A binder at this site on the Saccharopolyspora antibiotic biosynthesis monooxygenase faces a mixed chemical problem. An exposed strand edge offers backbone hydrogen bonds, a helix runs beside it, and both intersperse charged side chains with hydrophobic ones. All structures and binding outcomes here are computed, and none is measured.

Target: MRGIDEVVPGIERPGLVRYRLRGSIVAPDQRPANLVAVRTVDTDGHDAARHLVTDVHDRIAGPPLPQGLVAAHFHISTDGTRVLLYEEWTDAESATTSTHHTEPLTPSNLYHLHRSLTRVS

Starting nanobody: QVQLVESVGGLVQPGDSLRLSCAASGPIYVNGAMAWFRQVPGKEREFVSHIDSEEETTYADSVEGRFTISRDSAKRTVYLQMNTLAPEDTAAYYCAAAKLSVDDPPDEDSYPSWGQGTLVTVSS

Modelled complex:
């Protein structure tokens, strides 16, 4: 994930939040991800955000890792007011069964990943 | 905690180059901050280089311009390329890792995971 956001001089877009990647957990078996869960929560400054990310990271890391987890990527907004957790799962059942590991980062948005075929002429 | 294993160090001549690697193993890969430290016998361990989760790098003044830290996340490995080695670089080199990126050049207390160290000797 790239850490550079595009900047447009003189214009701020309402609701745009910039994030920095702070760490990741990646399962060793490297199975393909078929579902993404995106979770966020507001935080009161950088210290609160770092404590929350540390706590959730430790719960997810286990051992054992949640069944079906492919990767979890932890982000804190540049102003320290929000945490974003980007989770990759093998299937939706695994993702929904394991939601207790990410409290209090609820509710989540779940997105099915579809493999795309790129047409080559 | 991850386990960290440094490559074999070596005995080299002044002006030589050497590349150290540090592989992380365990049931999970953690893409946080990684660092190199070194220790001359009888002295305190000192910071060498750091790379964070966004691959931003920091160097101690004594090695900047000569040493390069890099990471290959697919191999779970951090590297230290050491160029223009001098006898003053003789030390045990340690790899360290934190599960989350740290701010500013951190002291050793910022890293919960450490390798066993590998000796680099630059002959005089």
């Amino acid at each position: 994930m790239r850490g550079i956001d595009e900047v447009v001089p003189g214009i701020e877009r309402p609701g745009l939040v910039r994030y920095r990647l702070r760490g990741s957990i990646v399962a060793p078996d490297q199975r393909p991800a078929n579902l993404v869960a995106v979770r966020t929560v507001d935080t009161d400054g950088h210290d609160a955000a770092r404590h929350l990310v540390t706590d959730v990271h430790d719960r997810i890391a286990g051992p054992p890792l949640p069944q079906g987890l492919v990767a979890a990527h932890f982000h804190i907004s540049t102003d320290g007011t929000r945490v974003l957790l980007y989770e990759e799962w093998t299937d939706a059942e695994s993702a929904t069964t394991s939601t207790h590991h990410t409290e209090p980062l609820t509710p989540s948005n779940l997105y099915h990943l579809h493999r795309s075929l790129t047409r080559v002429s | 905690q991850v386990q960290l294993v440094e490559s074999v160090g070596g005995l080299v001549q002044p002006g030589d180059s050497l590349r150290l690697s540090c592989a992380a193993s365990g049931p999970i890969y953690v893409n946080g901050a990684m660092a190199w430290f070194r220790q001359v016998p009888g002295k305190e361990r000192e910071f060498v280089s750091h790379i964070d989760s966004e691959e931003e790098t920091t160097y101690a003044d004594s090695v900047e311009g000569r040493f390069t830290i890099s990471r290959d996340s697919a191999k779970r490995t951090v590297y230290l390329q050491m160029n223009t080695l001098a006898p003053e670089d003789t030390a045990a080199y340690y790899c360290a890792a934190a599960k989350l990126s740290v701010d500013d050049p951190p002291d050793e207390d910022s890293y919960p995971s450490w390798g066993q160290g590998t000796l680099v000797t630059v002959s005089s």

Numbering is sequential along each chain, and swaps are always in the binder. Initially, binder Tyr29, Asn31 and Ser101 pair backbones with target Val26, Ser24 and Arg22, while CDR2 sits by target Arg20 and CDR3 reaches the helix. Each design builds on, and is compared with, the best design so far.

Asn31Ile + Ser101Asp + Glu108Pro ranks better and is kept. Ile31 only grazes target Ser24, where asparagine paired backbones, and position 108 lies off the interface. Asp101 retains the backbone bond to target Arg22, so complementary charge may help, though no swap is isolated.

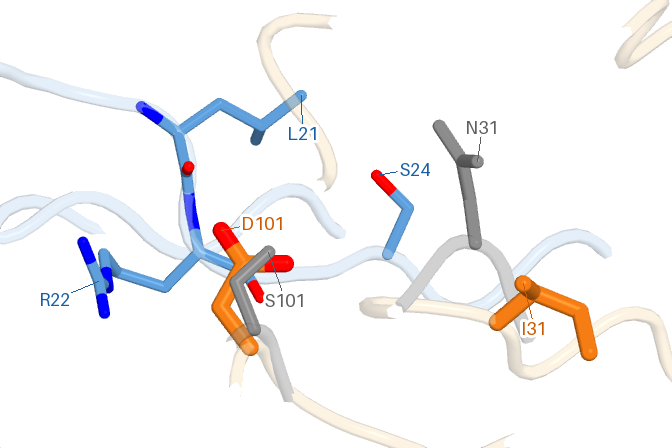
Asn31Ile + Ser101Asp, with old side chains gray, new ones orange, and target Leu21, Arg22 and Ser24 blue. Dashes in these pictures mark polar contacts in a single prediction; the discussion ignores those that don't recur across predictions.

Ile28Thr + Pro106Glu ranks about the same and is set aside. The smaller, more polar Thr28 holds target Leu65 but lets go of Ala61, while position 106 makes no lasting contact. Binder Lys99 loses its salt bridge to target Asp58 without evident net cost.

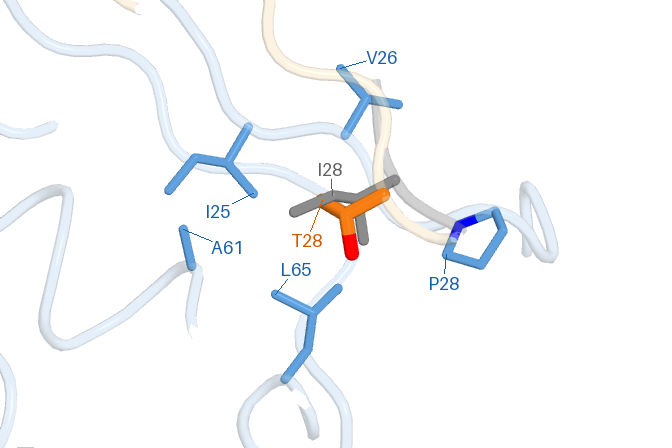
Ile28Thr beside target Ala61 and Leu65.

Ser53Ala + Glu55Gly comes out ahead in the prediction and is carried forward. Still against target Leu21, binder position 53 trades a hydrogen bond to the target's Arg22 backbone for packing on that residue. The hydroxyl seems dispensable, although Gly55, which stays clear of the target, could also be relaxing the loop.

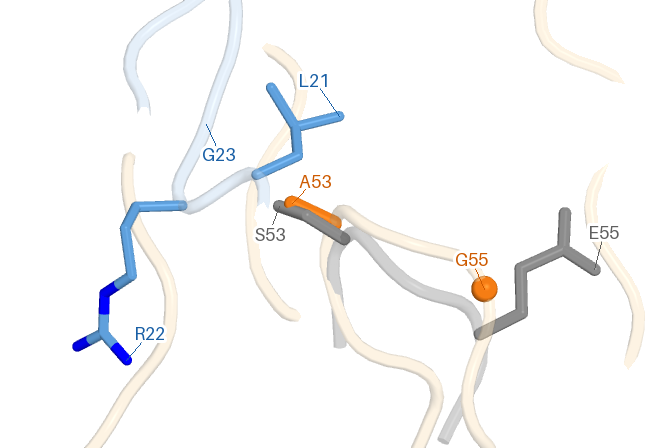
Ser53Ala + Glu55Gly with target Leu21, Arg22 and Gly23.

Ile28Tyr + Tyr29Asp leaves the ranking essentially unchanged and is not adopted. Tyr28 adds contact with target Ile25 and a hydrogen bond to the Ala61 backbone. Asp29 keeps its backbone pairing with target Val26 but loses the packing, and binder Val30 leaves target His57, so gains and losses may cancel.

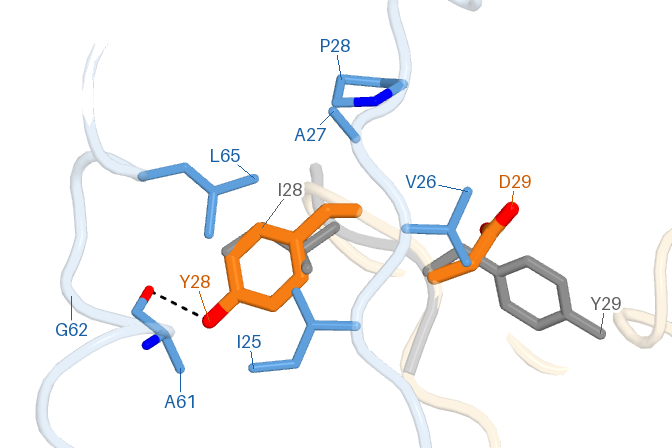
Ile28Tyr + Tyr29Asp among target Ile25, Val26, Ala61 and Leu65.

With Ile28Val + Met34Thr, the design ranks higher, and both swaps stay. The shorter Val28 rests on target Ile25 and Leu65 instead of Ala61 and Leu65, and binder Tyr29 stops packing against target Val26. Position 34 has no persistent partner on the target. These contacts do not readily explain the gain.

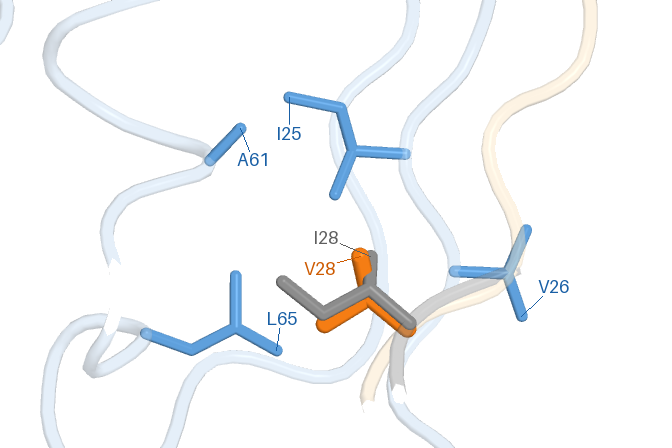
Ile28Val near target Ile25, Ala61 and Leu65.

Tyr29Trp + Glu54Val ranks worse. Trp29 preserves the backbone bond to target Val26. Val54 still touches target Leu21, but cannot replace glutamate's hydrogen bond to that backbone or its salt bridge with target Arg20. Either the branched valine or the bulky indole could be responsible.

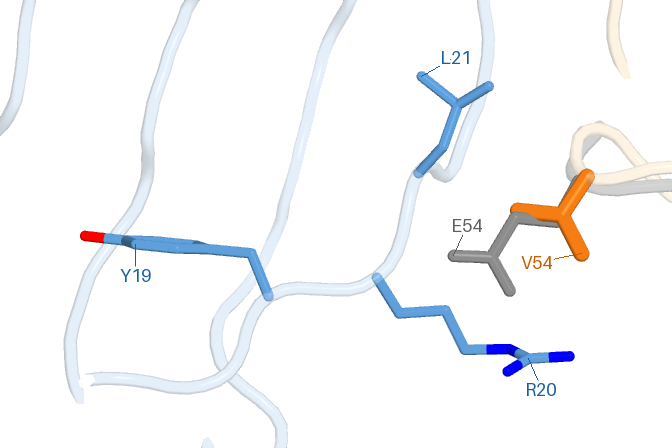
Glu54Val beside target Tyr19, Arg20 and Leu21.

Glu54Ala + Asp103Asn is predicted to be tolerated, ranking about level, and is not retained. Ala54 gives up glutamate's polar bonds and merely brushes target Leu21, while Asn103 turns the salt bridge with target Arg50 into a hydrogen bond. Neither ion pair, then, appears essential.

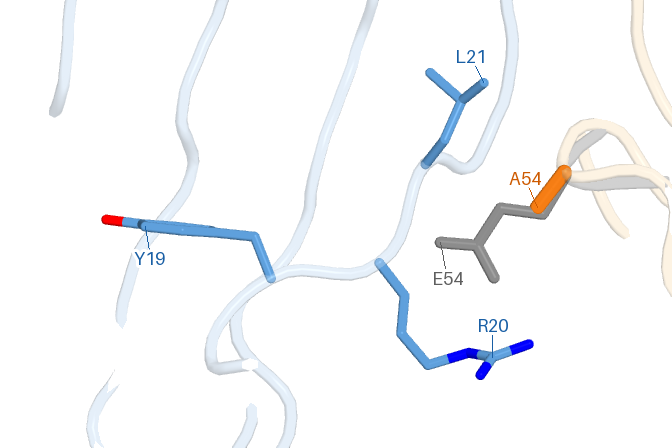
Glu54Ala beside target Tyr19, Arg20 and Leu21.

Tyr29Ser + Asp52Tyr + Asp101Glu comes out far behind in the prediction. Ser29 maintains backbone pairing, and Tyr52, like aspartate, scarcely reaches target Arg20. The longer Glu101 shifts its salt bridge from target Arg22 to Arg20, and binder Ala53 loses contact with target Arg22. That rearrangement may hurt, but hardly explains so large a drop.

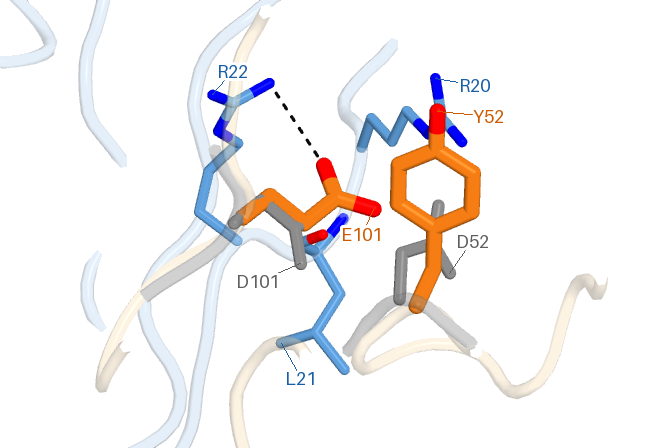
Asp52Tyr + Asp101Glu around target Arg20, Leu21 and Arg22.

Tyr29His + Leu100Phe + Asp103Arg ranks far lower. His29 keeps the backbone bond, and Phe100 extends leucine's helix contacts to target Arg22, Gly23 and Phe74. Arg103 pairs with target Asp47 but puts positive charge beside target Arg50, formerly a salt-bridge partner. Repulsion there, or crowding by the phenyl ring, may outweigh the added contact.

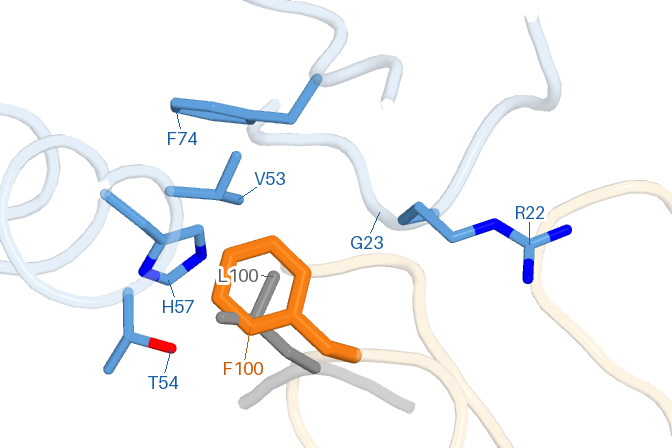
Leu100Phe among target Arg22, Val53, Thr54, His57 and Phe74.

Val28Tyr + Asp101Trp is predicted to be advantageous and becomes the best design so far. Tyr28 keeps target Ile25 and Leu65 and adds Ala61, hydrogen-bonding to its backbone. Trp101 gives up the salt bridge and backbone bond to target Arg22, lying instead against the target's Arg22, Arg50, Val53 and Ile76. An indole suits both arginine faces and aliphatic carbon, so burial plausibly helps, though either swap could carry the gain.

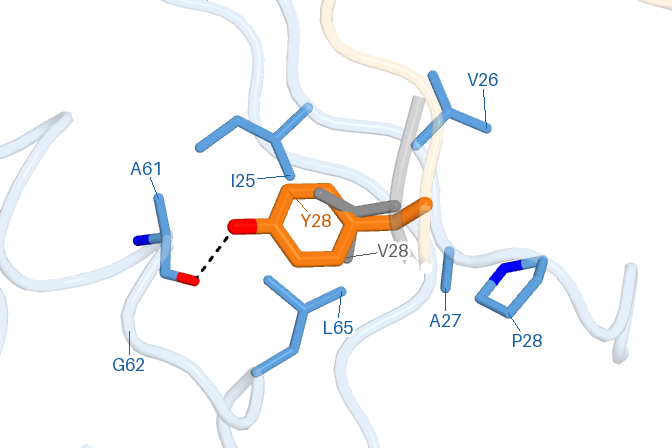
Val28Tyr with target Ile25, Ala61 and Leu65.

Tyr28Glu + Tyr29Leu + Asp103Tyr ranks far worse. Glu28 loses hold of target Ala61 and brings a charge against the target's hydrophobic Ile25 and Leu65, probably at a desolvation cost. Leu29 preserves backbone pairing, but Tyr103 forfeits the salt bridge to target Arg50, and binder Trp101 slips off target Val53.

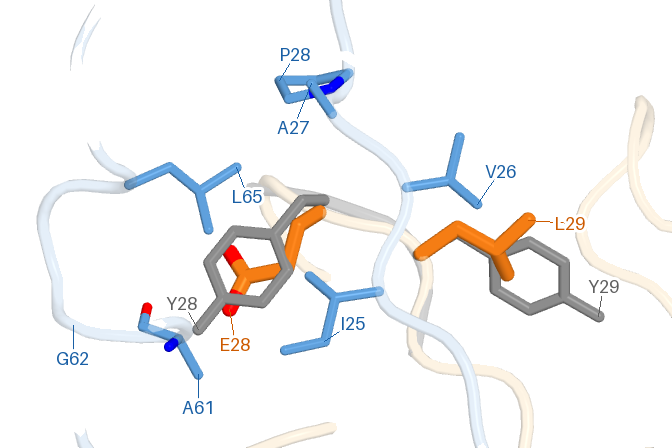
Tyr28Glu + Tyr29Leu near target Ile25, Val26, Ala61 and Leu65.

Ile31Arg + Ala53Leu is predicted to be severely damaging. Arg31 meets target Ser24 as isoleucine did, while Leu53 keeps target Leu21 and exchanges Arg22 for Gly23. Binder Tyr28 and Trp101 lose target Ile25 and Ile76 respectively, suggesting that the larger side chains disturb how the nanobody sits.

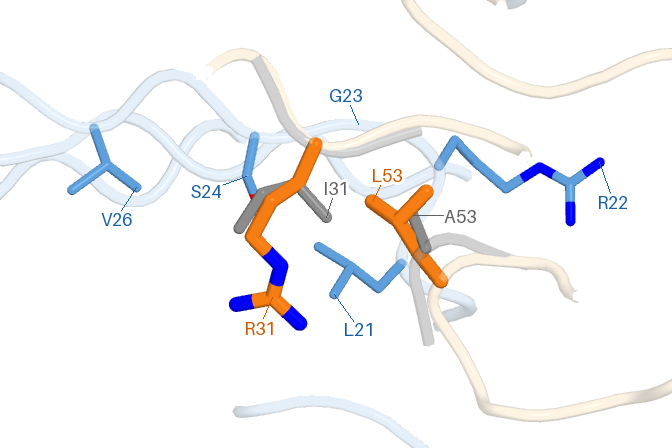
Ile31Arg + Ala53Leu along target Leu21, Arg22, Gly23 and Ser24.

With Tyr29Asp + Glu54Arg + Glu56Leu, the design ranks lower. Asp29 still pairs backbones, and Leu56 loses only a marginal touch on target Arg20. Arg54 replaces a salt bridge with positive charge near target Arg20 and Arg22. Since alanine was tolerated here, repulsion seems a likelier cause than the missing acid.

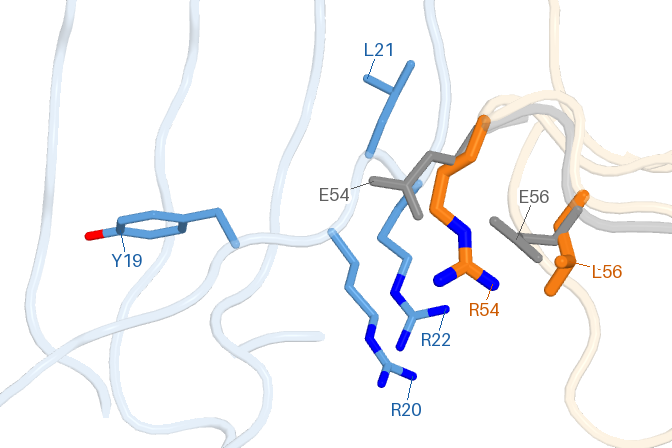
Glu54Arg + Glu56Leu by target Arg20, Leu21 and Arg22.

Ile31Lys + Leu100His falls far behind in the prediction. Lys31 retains the contacts with target Ser24, while His100 stays on target Thr54 and His57 but loses Val53. Poorer hydrophobic packing may be the cost, as may another cation near an arginine-bearing strand.

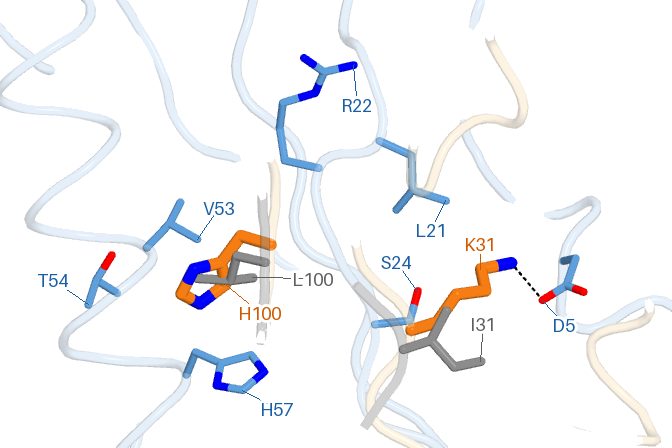
Ile31Lys + Leu100His with target Ser24, Val53, Thr54 and His57.

Ile31Leu + Leu100Arg ranks worse. Leu31 reproduces isoleucine's contacts. Arg100 gains a hydrogen bond to target His57 and a salt bridge to Asp58, but leaves target Val53. Binder Glu54, Lys99 and Trp101 also shed contacts, so the new polar bonds apparently fail to offset a poorer fit.

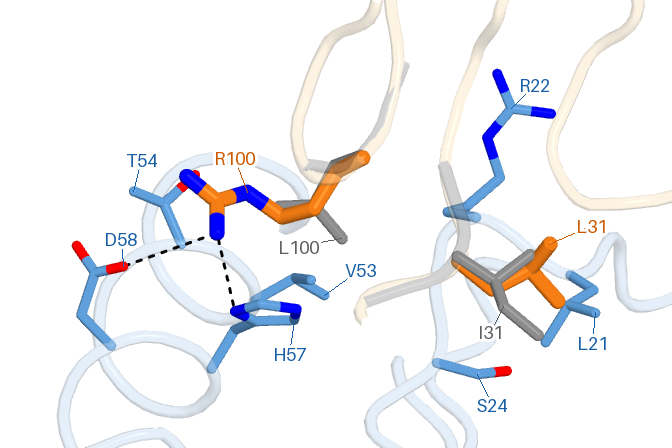
Ile31Leu + Leu100Arg with target Ser24, Val53, His57 and Asp58.

The best design overall carries Ile28Tyr + Asn31Ile + Met34Thr + Ser53Ala + Glu55Gly + Ser101Trp + Glu108Pro. It ranks far better than the start, and its interface is predicted with confidence.

Final nanobody: QVQLVESVGGLVQPGDSLRLSCAASGPYYVIGATAWFRQVPGKEREFVSHIDAEGETTYADSVEGRFTISRDSAKRTVYLQMNTLAPEDTAAYYCAAAKLWVDDPPDPDSYPSWGQGTLVTVSS

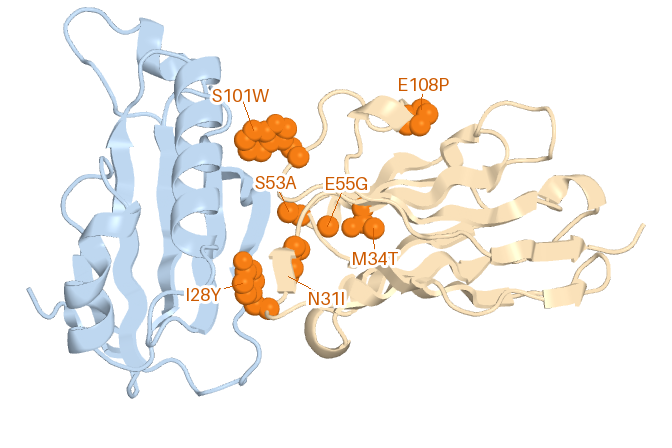
The final complex, with the target pale blue, the binder pale orange and side chains that differ from the start as orange spheres.

The predictions favor a binder that pairs with the strand edge and covers the hydrophobic surface alongside it. Binder Tyr29 and Ile31 supply backbone bonds to target Val26 and Ser24, and the bond at 29 survives every side chain tried. The favored packing comes from aromatics at binder positions 28 and 101, introduced together, leucine at 100 against target Val53, and a small residue at binder position 53. Around these, binder Asp52 and Glu54 pair with target Arg20, binder Asp103 with target Arg50, and binder Lys99 with target Asp58, although several of these salt bridges seem expendable.

The things to avoid are inferred from combined swaps: positive charge at binder positions 31, 54 or 103, an acid at 28, bulk at 53, and polar or aromatic replacements for Leu100. Extra contacts alone do not ensure better predicted binding.